# Designing an antibody Fv against UPF0298 protein SAMN05192534_10195

The target is UPF0298 protein SAMN05192534_10195 from Bacillaceae.

Target sequence: MFQERAGMAVWLHSVKLARQLRKYGVVHYVSKRMKYAVVYCNKSDIEQTVQSLEALPFVKKVEPSMKPDISTEFSGPVHPREKQFDYNVGI

Starting Fv, numbered sequentially along each chain: VH: QVQLVQSGAEVKKPGASVKVSCKASGYTFTRIHIHWVRQAPGQGLEWMGYIILNSDHLKYNEKFKGKATMTSDTSASTAYMELSSLRSDDTAVYYCARFDLAIAALLYWGQGTTVTVSS VL: DIVMTQSPSTLSASVGDRVTITCKASQSIEKLLAWYQQKPGKAPKLLISDTVKRLSGVPSRFSGSGSGTEFTLTISSLQPDDFATYFCQQSYSYPLTFGQGTKLEIK

Folding the sequences together gives this model.
């Protein structure tokens, strides 16, 4: 009972508006210099999240499928697929 | 190759309603951002809102909440806009247009639907 | 709402002229501005996005410039096909808003 996460780069014309992205997912990182945010959501919600972010006028583009398969949270029992992963604190 | 084809012109009396359609063709995408823009005679362009085909996610310009209702039929690749309680100042050409996020602009436009409200 | 103000409202010019249309935003919209051309009885046609990016098929005599609150559309050598109404539009915030238009007429 854990949820896979998917990430995306959200390119902004104004980085000051990046805080509003919290309504659509977890804002992991904001680059003021490059004017983008890294946003994570449940993998099952990726299309809806991309759709919501893409509807924002100040968003230049959303790049889903950036190295998003790296789990940023590990909250459940070990799954057979990645059972060796969960003891590495470097993620 | 990409086309937005709208329903034909409508003449209505005050108090009636009208439903304008916008069919998207030539697309291979499942999520199309359809925006509605009106142009009253002798006036500029007014953005009314958007709907996303294949999700029914939408946003209204507050100015048109209660007047306009946007819906879609994803299986027909068609967006609809219904105008209720028509008044003479609802007389306008109503356009649908696809918003392209890569260029942040309304790239492809339907031919427009003229709605005339006269007593 | 961000108010977009165009000037002039009407511009008379001859074929071969260089013309400039101005669009002012009521607040900074950075570079999130588009220009559209509309001929009578027709839908608007997108010419320029992101202030300066000409769409494929738009003649190079059309150019855009500006940032923040003040923007221009320039036609370097006016052709007969260019007599139309021009609108600017901001994509910085909803509601999307247009300038009131500039009608370019033959002198």
């Amino acid at each position: 009972m854990f949820q896979e996460r998917a990430g995306m780069a959200v390119w902004l014309h104004s980085v000051k508006l990046a805080r509003q992205l919290r309504k659509y997912g977890v804002v992991h990182y904001v680059s003021k210099r490059m004017k983008y945010a890294v946003v994570y959501c449940n993998k099952s919600d990726i299309e809806q999240t991309v759709q919501s972010l893409e509807a924002l006028p100040f968003v230049k583009k959303v790049e889903p499928s950036m190295k998003p398969d790296i789990s940023t949270e590990f909250s459940g029992p070990v799954h057979p697929r990645e059972k060796q992963f969960d003891y590495n604190v470097g993620i | 190759q990409v086309q937005l084809v709208q329903s034909g012109a409508e003449v209505k009396k005050p108090g009636a309603s009208v439903k304008v359609s916008c069919k998207a063709s030539g697309y291979t995408f499942t999520r199309i951002h359809i925006h509605w823009v009106r142009q009253a005679p002798g006036q500029g362009l007014e953005w009314m809102g958007y709907i996303i085909l294949n999700s029914d996610h939408l946003k209204y310009n507050e100015k048109f909440k209660g007047k306009a209702t946007m819906t879609s039929d994803t299986s027909a690749s068609t967006a609809y806009m219904e105008l209720s309680s028509l008044r003479s100042d609802d007389t306008a050409v109503y356009y649908c247009a696809r918003f392209d996020l890569a260029i942040a602009a309304l790239l492809y436009w339907g031919q427009g639907t003229t709605v005339t409200v006269s007593s | 709402d961000i108010v977009m103000t165009q000037s002039p409202s009407t511009l008379s010019a001859s074929v071969g002229d260089r013309v400039t249309i101005t669009c002012k935003a009521s607040q900074s919209i950075e570079k999130l501005l588009a220009w559209y051309q509309q001929k009578p009885g027709k839908a608007p046609k997108l010419l320029i996005s992101d202030t300066v990016k000409r769409l494929s098929g738009v003649p190079s005599r059309f150019s855009g410039s500006g940032s923040g609150t003040e923007f221009t559309l320039t036609i370097s050598s006016l052709q007969p096909d260019d007599f139309a109404t021009y609108f600017c539009q901001q994509s910085y915030s909803y509601p999307l808003t247009f300038g009131q238009g500039t009608k370019l007429e033959i002198k």

All structures and binding outcomes here are predictions, and none has been checked by experiment.

## Variant 1

Histidine in place of heavy-chain Ile52, leucine in place of light-chain Glu30 and tryptophan in place of light-chain Leu32 are together computed to be unfavorable against the starting design. Originally, Ile52 grazes target Gln51, Glu30 rests against target Ser14, and Leu32 meets target Phe58. Tryptophan may crowd that target loop, but the variant cannot be placed reliably, so the cause stays open.

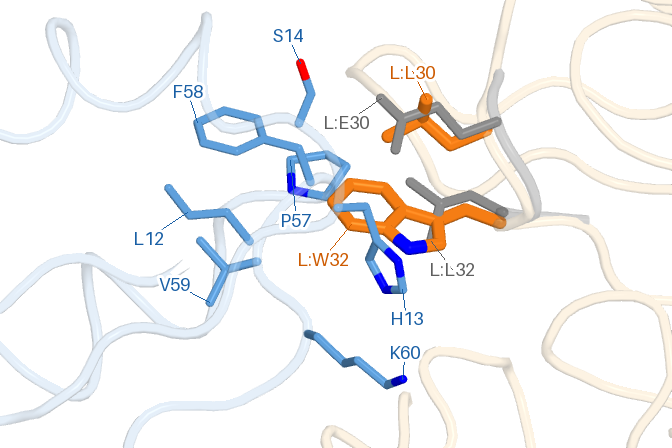
Light-chain Leu30 and Trp32 (orange) and the old side chains (gray), overlaid on the earlier pose near target Ser14 and Phe58 (blue). In every panel, a dashed line is a polar contact in that particular model; the text follows the consensus of the predictions, so the two can differ.

## Variant 2

Tyrosine in place of heavy-chain Ile52, aspartate in place of light-chain Lys53 and serine in place of light-chain Leu96 give a predicted loss. Leu96 lies against target Pro57, while Ile52 makes little contact and Lys53 none that persists. Small, polar serine may cover the proline less well, though the new binding geometry is uncertain. The starting design remains the current lead.

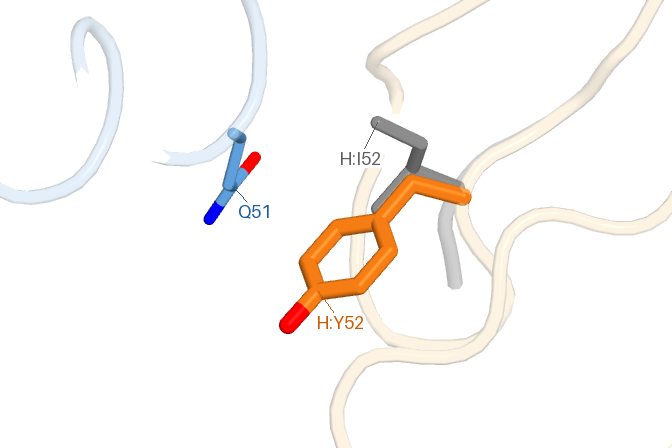
Tyrosine in place of heavy-chain Ile52, with target Gln51.

## Variant 3

Glycine in place of heavy-chain Ala102, asparagine in place of light-chain Ser91 and isoleucine in place of light-chain Ser93 are predicted to boost binding greatly. This becomes the current lead.

The new residues make only faint contacts. Gly102 brushes target His13 and Lys60, where alanine had no steady partner. Asn91 stays near target Pro57 but leaves Phe58, and Ile93 reaches target Leu17 as well as Pro57.

The larger changes lie elsewhere in the heavy chain: Arg31 gains a salt bridge to target Glu54, His57 settles against target Ser52, and the Leu101 backbone hydrogen-bonds to target His13. Glycine's flexibility may let CDR-H3 make that backbone bond, but no single replacement can be credited.

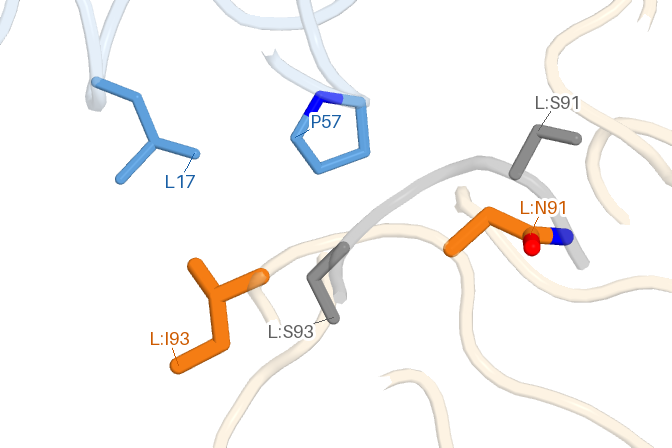
Light-chain Ile93 and Asn91 in place of serines, with target Leu17 and Pro57.

## Variant 4

With alanine in place of both heavy-chain Arg31 and Leu101, and phenylalanine in place of light-chain Leu32, the modelled interaction gets much weaker. In the current lead, Arg31 and Leu101 both engage target Glu54, and Leu32 leans on target His13. No dependable complex emerges, but alanine offers neither arginine's charge nor leucine's reach, which could account for the loss.

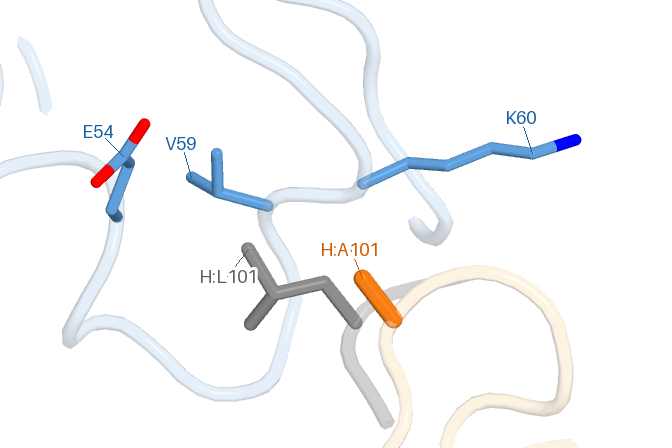
Alanine in place of heavy-chain Leu101, overlaid on the earlier pose near target Glu54, Val59 and Lys60.

## Variant 5

Lysine in place of heavy-chain Arg31, histidine in place of heavy-chain Ser55 and glutamine in place of light-chain Tyr92 are expected to hurt badly. They put at risk, respectively, the salt bridge to target Glu54, a hydrogen bond to target Gln51 and aromatic contact with target Leu17. Lysine keeps the charge but lacks arginine's broad hydrogen-bonding head. The new arrangement is too uncertain to show which change matters.

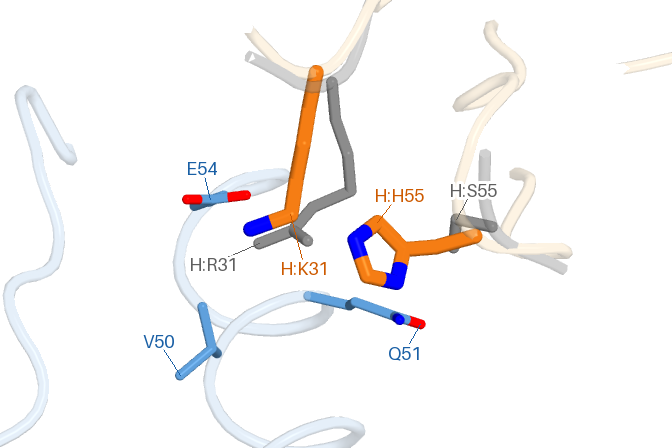
The heavy-chain Lys31 and His55 replacements, overlaid on the earlier pose near target Gln51 and Glu54.

## Variant 6

Isoleucine in place of heavy-chain Phe99, asparagine in place of light-chain Glu30 and tyrosine in place of light-chain Leu96 bring a large predicted loss. Phe99 and Leu96 both touch target Pro57 in the current lead, while Glu30 hydrogen-bonds to target Ser14 and lies along target Lys16. Reshaping the proline's surroundings or removing a negative charge beside lysine could be costly, although the variant's own contacts are unresolved.

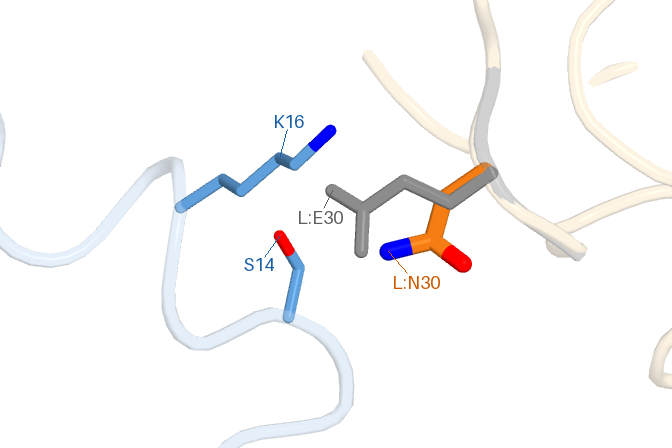
Asparagine in place of light-chain Glu30, overlaid on the earlier pose near target Ser14 and Lys16.

## Variant 7

Leucine in place of heavy-chain Tyr50, asparagine in place of light-chain Glu30 and methionine in place of light-chain Ile93 are computed to be strongly unfavorable. The ring that covers target Ala55 is removed, and the model finds no convincing placement. Sharing Asn30 with variant 6 hints that glutamate matters near target Ser14 and Lys16, but neither variant isolates it.

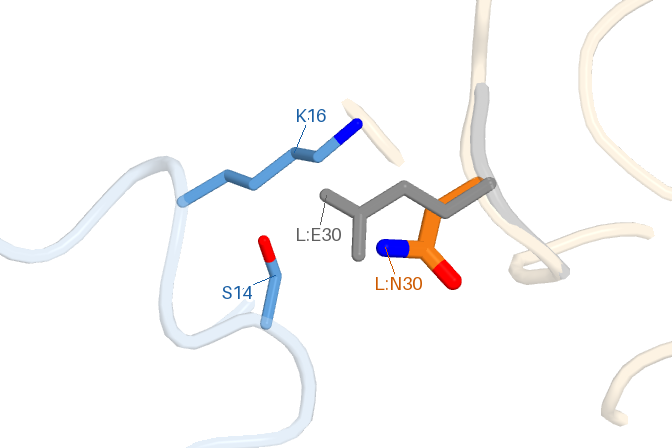
The light-chain Asn30 replacement, superimposed on the earlier pose with target Ser14 and Lys16.

## Variant 8

Valine in place of light-chain Tyr92 is predicted to diminish binding sharply. This CDR-L3 tyrosine lies against Leu17 on a target helix. Valine's position cannot be trusted, but the lone replacement suggests that being hydrophobic is not enough, and that the ring's reach or shape is needed.

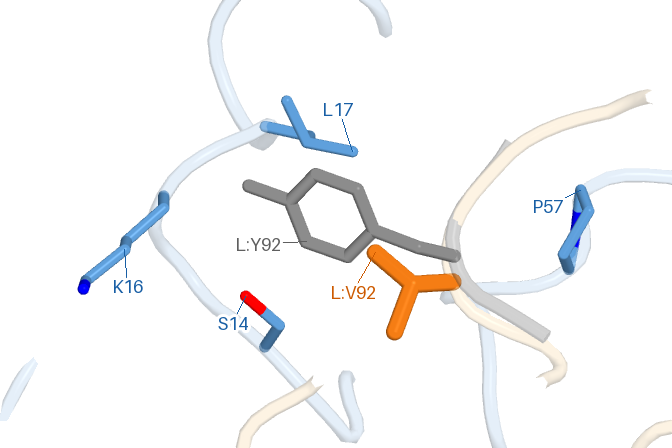
Valine in place of light-chain Tyr92, with target Ser14, Lys16, Leu17 and Pro57.

## Variant 9

Tryptophan in place of heavy-chain Phe99 yields a predicted gain and joins the current lead. Both rings sit against target Pro57 from CDR-H3, so the partner is unchanged. Aromatic faces pair well with proline, and the larger indole probably covers it more fully.

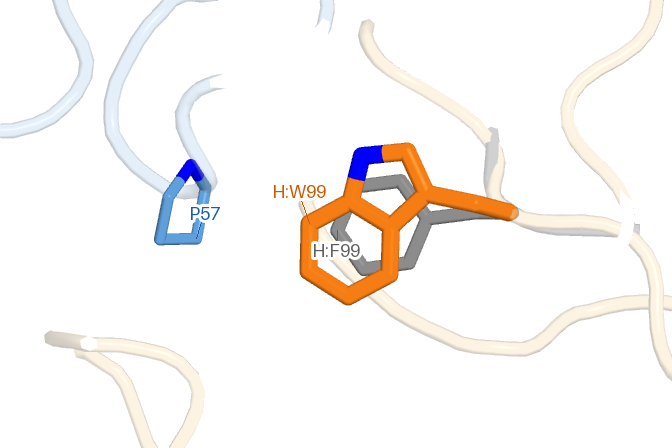
Tryptophan in place of heavy-chain Phe99, with target Pro57.

## Variant 10

With isoleucine in place of heavy-chain His33, serine in place of heavy-chain Gly102 and tyrosine in place of light-chain Glu30, the modelled interaction gets far weaker. In the current lead, His33 touches target Glu54, Gly102 skims target His13 and Lys60, and Glu30 bonds to target Ser14. A stiffer CDR-H3 or the missing carboxylate may contribute, but there is no reliable structure to tell.

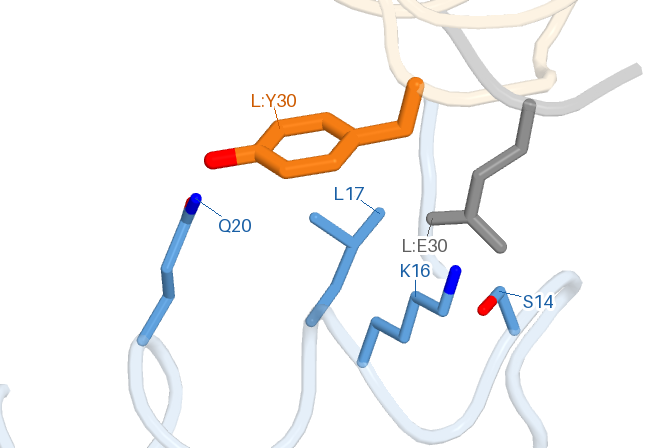
Tyrosine in place of light-chain Glu30, with target Ser14, Lys16, Leu17 and Gln20.

## Variant 11

Phenylalanine in place of heavy-chain Ser55 leaves predicted binding about level and is not carried forward. The serine's hydrogen bond to target Gln51 gives way to ring contact, and heavy-chain His57 loses its hydrogen bond to target Ser52. The added surface may roughly offset those bonds.

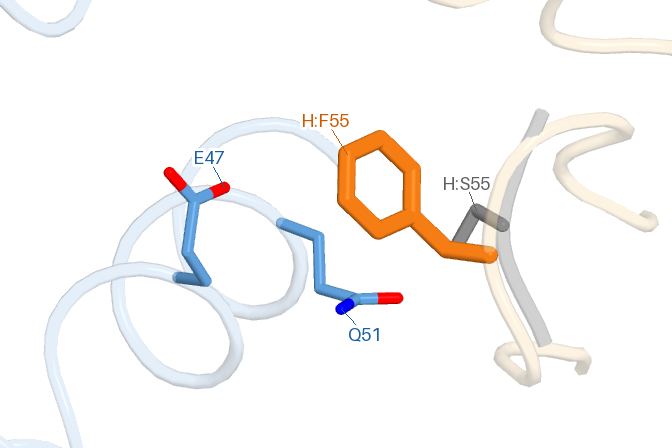
Phenylalanine in place of heavy-chain Ser55, with target Glu47 and Gln51.

## Variant 12

Tyrosine in place of heavy-chain Ile52, with histidine in place of both heavy-chain Ser55 and light-chain Tyr94, is expected to hurt. Tyr52 trades isoleucine's contact with target Ala55 for contact with target Gln51 and a hydrogen bond to target Glu54. Heavy-chain His55 and Arg31 no longer hold that glutamine. His94 still meets target Pro57 but lacks tyrosine's hydrogen bond to the target Ala55 backbone. The losses apparently outweigh the additions, which also include heavy-chain His33 against target Ala55 and light-chain Leu96 against target Pro57.

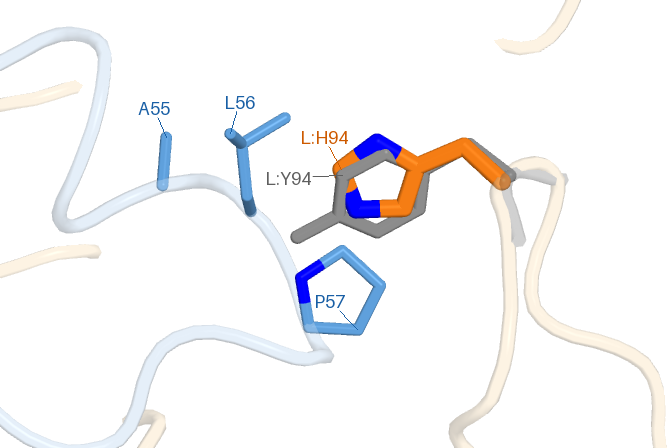
Histidine in place of light-chain Tyr94, with target Ala55, Leu56 and Pro57.

## Variant 13

Glycine in place of heavy-chain Asn54, isoleucine in place of heavy-chain His57 and serine in place of light-chain Asn91 are computed to be favorable. All three enter the current lead.

Ile57 keeps histidine's contact with target Gln51 and Ser52 without the hydrogen bond to the latter. Heavy-chain Ser55 likewise goes from bonding with target Gln51 to simply resting on it. Gly54 and Ser91 remain marginal contacts, at target Gln51 and Pro57 respectively. Close fit may matter more than hydrogen bonds along this stretch of helix, and the return to Ser91 suggests that asparagine was not essential in variant 3.

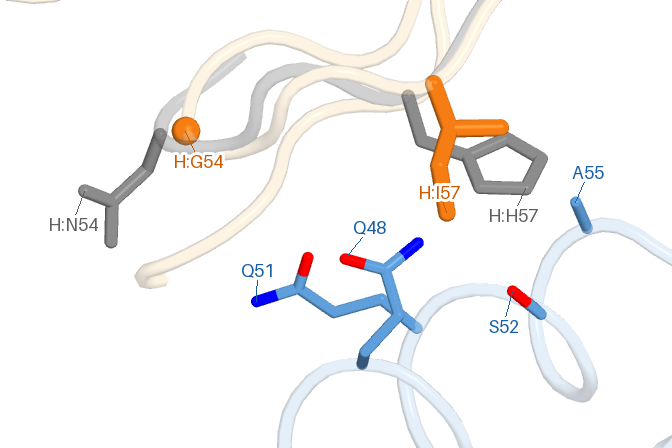
The heavy-chain Ile57 and Gly54 replacements, with target Gln48, Gln51, Ser52 and Ala55.

## Variant 14

Aspartate in place of light-chain Leu32 causes a large predicted loss. Leucine gives target His13 a nonpolar surface in CDR-L1. The variant has no well-defined binding mode, but a short, charged side chain plausibly removes that support and is costly to bury.

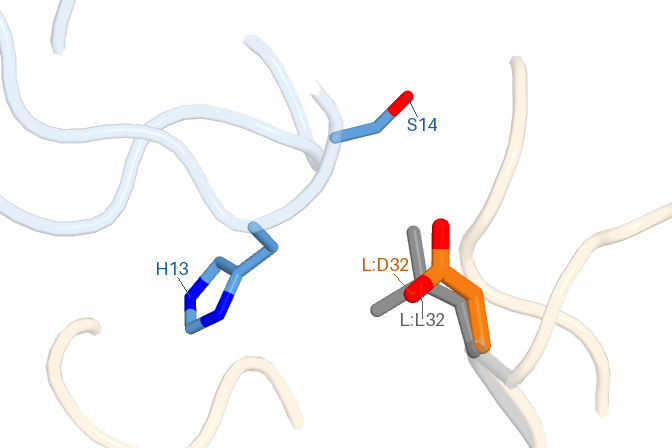
Aspartate in place of light-chain Leu32, overlaid on the earlier pose near target His13 and Ser14.

## Variant 15

In the heavy chain, lysine in place of His33, glutamine in place of Ser55 and threonine in place of Ile57 are predicted to diminish binding greatly. Where histidine leaned on target Glu54, Lys33 bonds to its backbone and touches target Ala55. Gln55 stays against target Gln51, while Thr57 hydrogen-bonds to that residue but leaves target Ser52. Target Ala55 also loses heavy-chain Ile52 and gains side-chain contact from light-chain Tyr94. The new hydrogen bonds seem not to repay the lost nonpolar fit, though the contacts do not fully explain so large a drop.

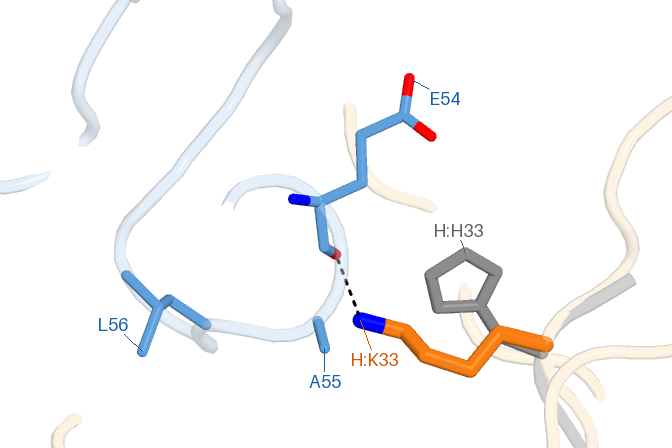
Lysine in place of heavy-chain His33, with target Glu54, Ala55 and Leu56.

## The final design

Variant 13 is the best overall, with a confidently modelled interface and a large predicted gain over the start. It carries heavy-chain Gly54, Ile57, Trp99 and Gly102, and light-chain Ile93.

Final sequence: VH: QVQLVQSGAEVKKPGASVKVSCKASGYTFTRIHIHWVRQAPGQGLEWMGYIILGSDILKYNEKFKGKATMTSDTSASTAYMELSSLRSDDTAVYYCARWDLGIAALLYWGQGTTVTVSS VL: DIVMTQSPSTLSASVGDRVTITCKASQSIEKLLAWYQQKPGKAPKLLISDTVKRLSGVPSRFSGSGSGTEFTLTISSLQPDDFATYFCQQSYIYPLTFGQGTKLEIK

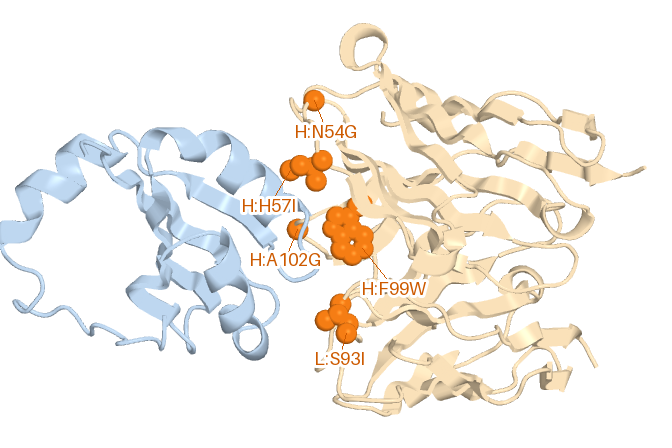
The final complex, with the target pale blue, the binder pale orange and side chains that differ from the start as orange spheres.

## What this target wants from a binder

Around target Pro57, the predictions favor aromatic rings: heavy-chain Trp99, and light-chain Tyr94, which also bonds to the target Ala55 backbone.

Along the target helix from Glu47 to Ala55, they favor charge pairing and close fit. Heavy-chain Arg31 forms salt bridges with target Glu47 and Glu54, and heavy-chain His33 and Leu101 also meet the latter. Heavy-chain Tyr50 and Ile52 cover target Ala55, and heavy-chain Ile57 spans target Gln51 and Ser52. Heavy-chain position 55 tolerates serine or phenylalanine.

From target His13 to Leu17, the favored light chain offers nonpolar Leu32 to His13, acidic Glu30 to Ser14 and Lys16, and Tyr92 and Ile93 to Leu17. The heavy-chain Leu101 backbone also bonds to target His13, perhaps helped by the neighboring glycine.

The clearest things to avoid are aspartate at light-chain 32 and valine at light-chain 92, each a large predicted loss alone. Combined replacements also argue, less firmly, against giving up heavy-chain Arg31 or light-chain Glu30, or trading nonpolar contact on the helix for extra hydrogen bonds.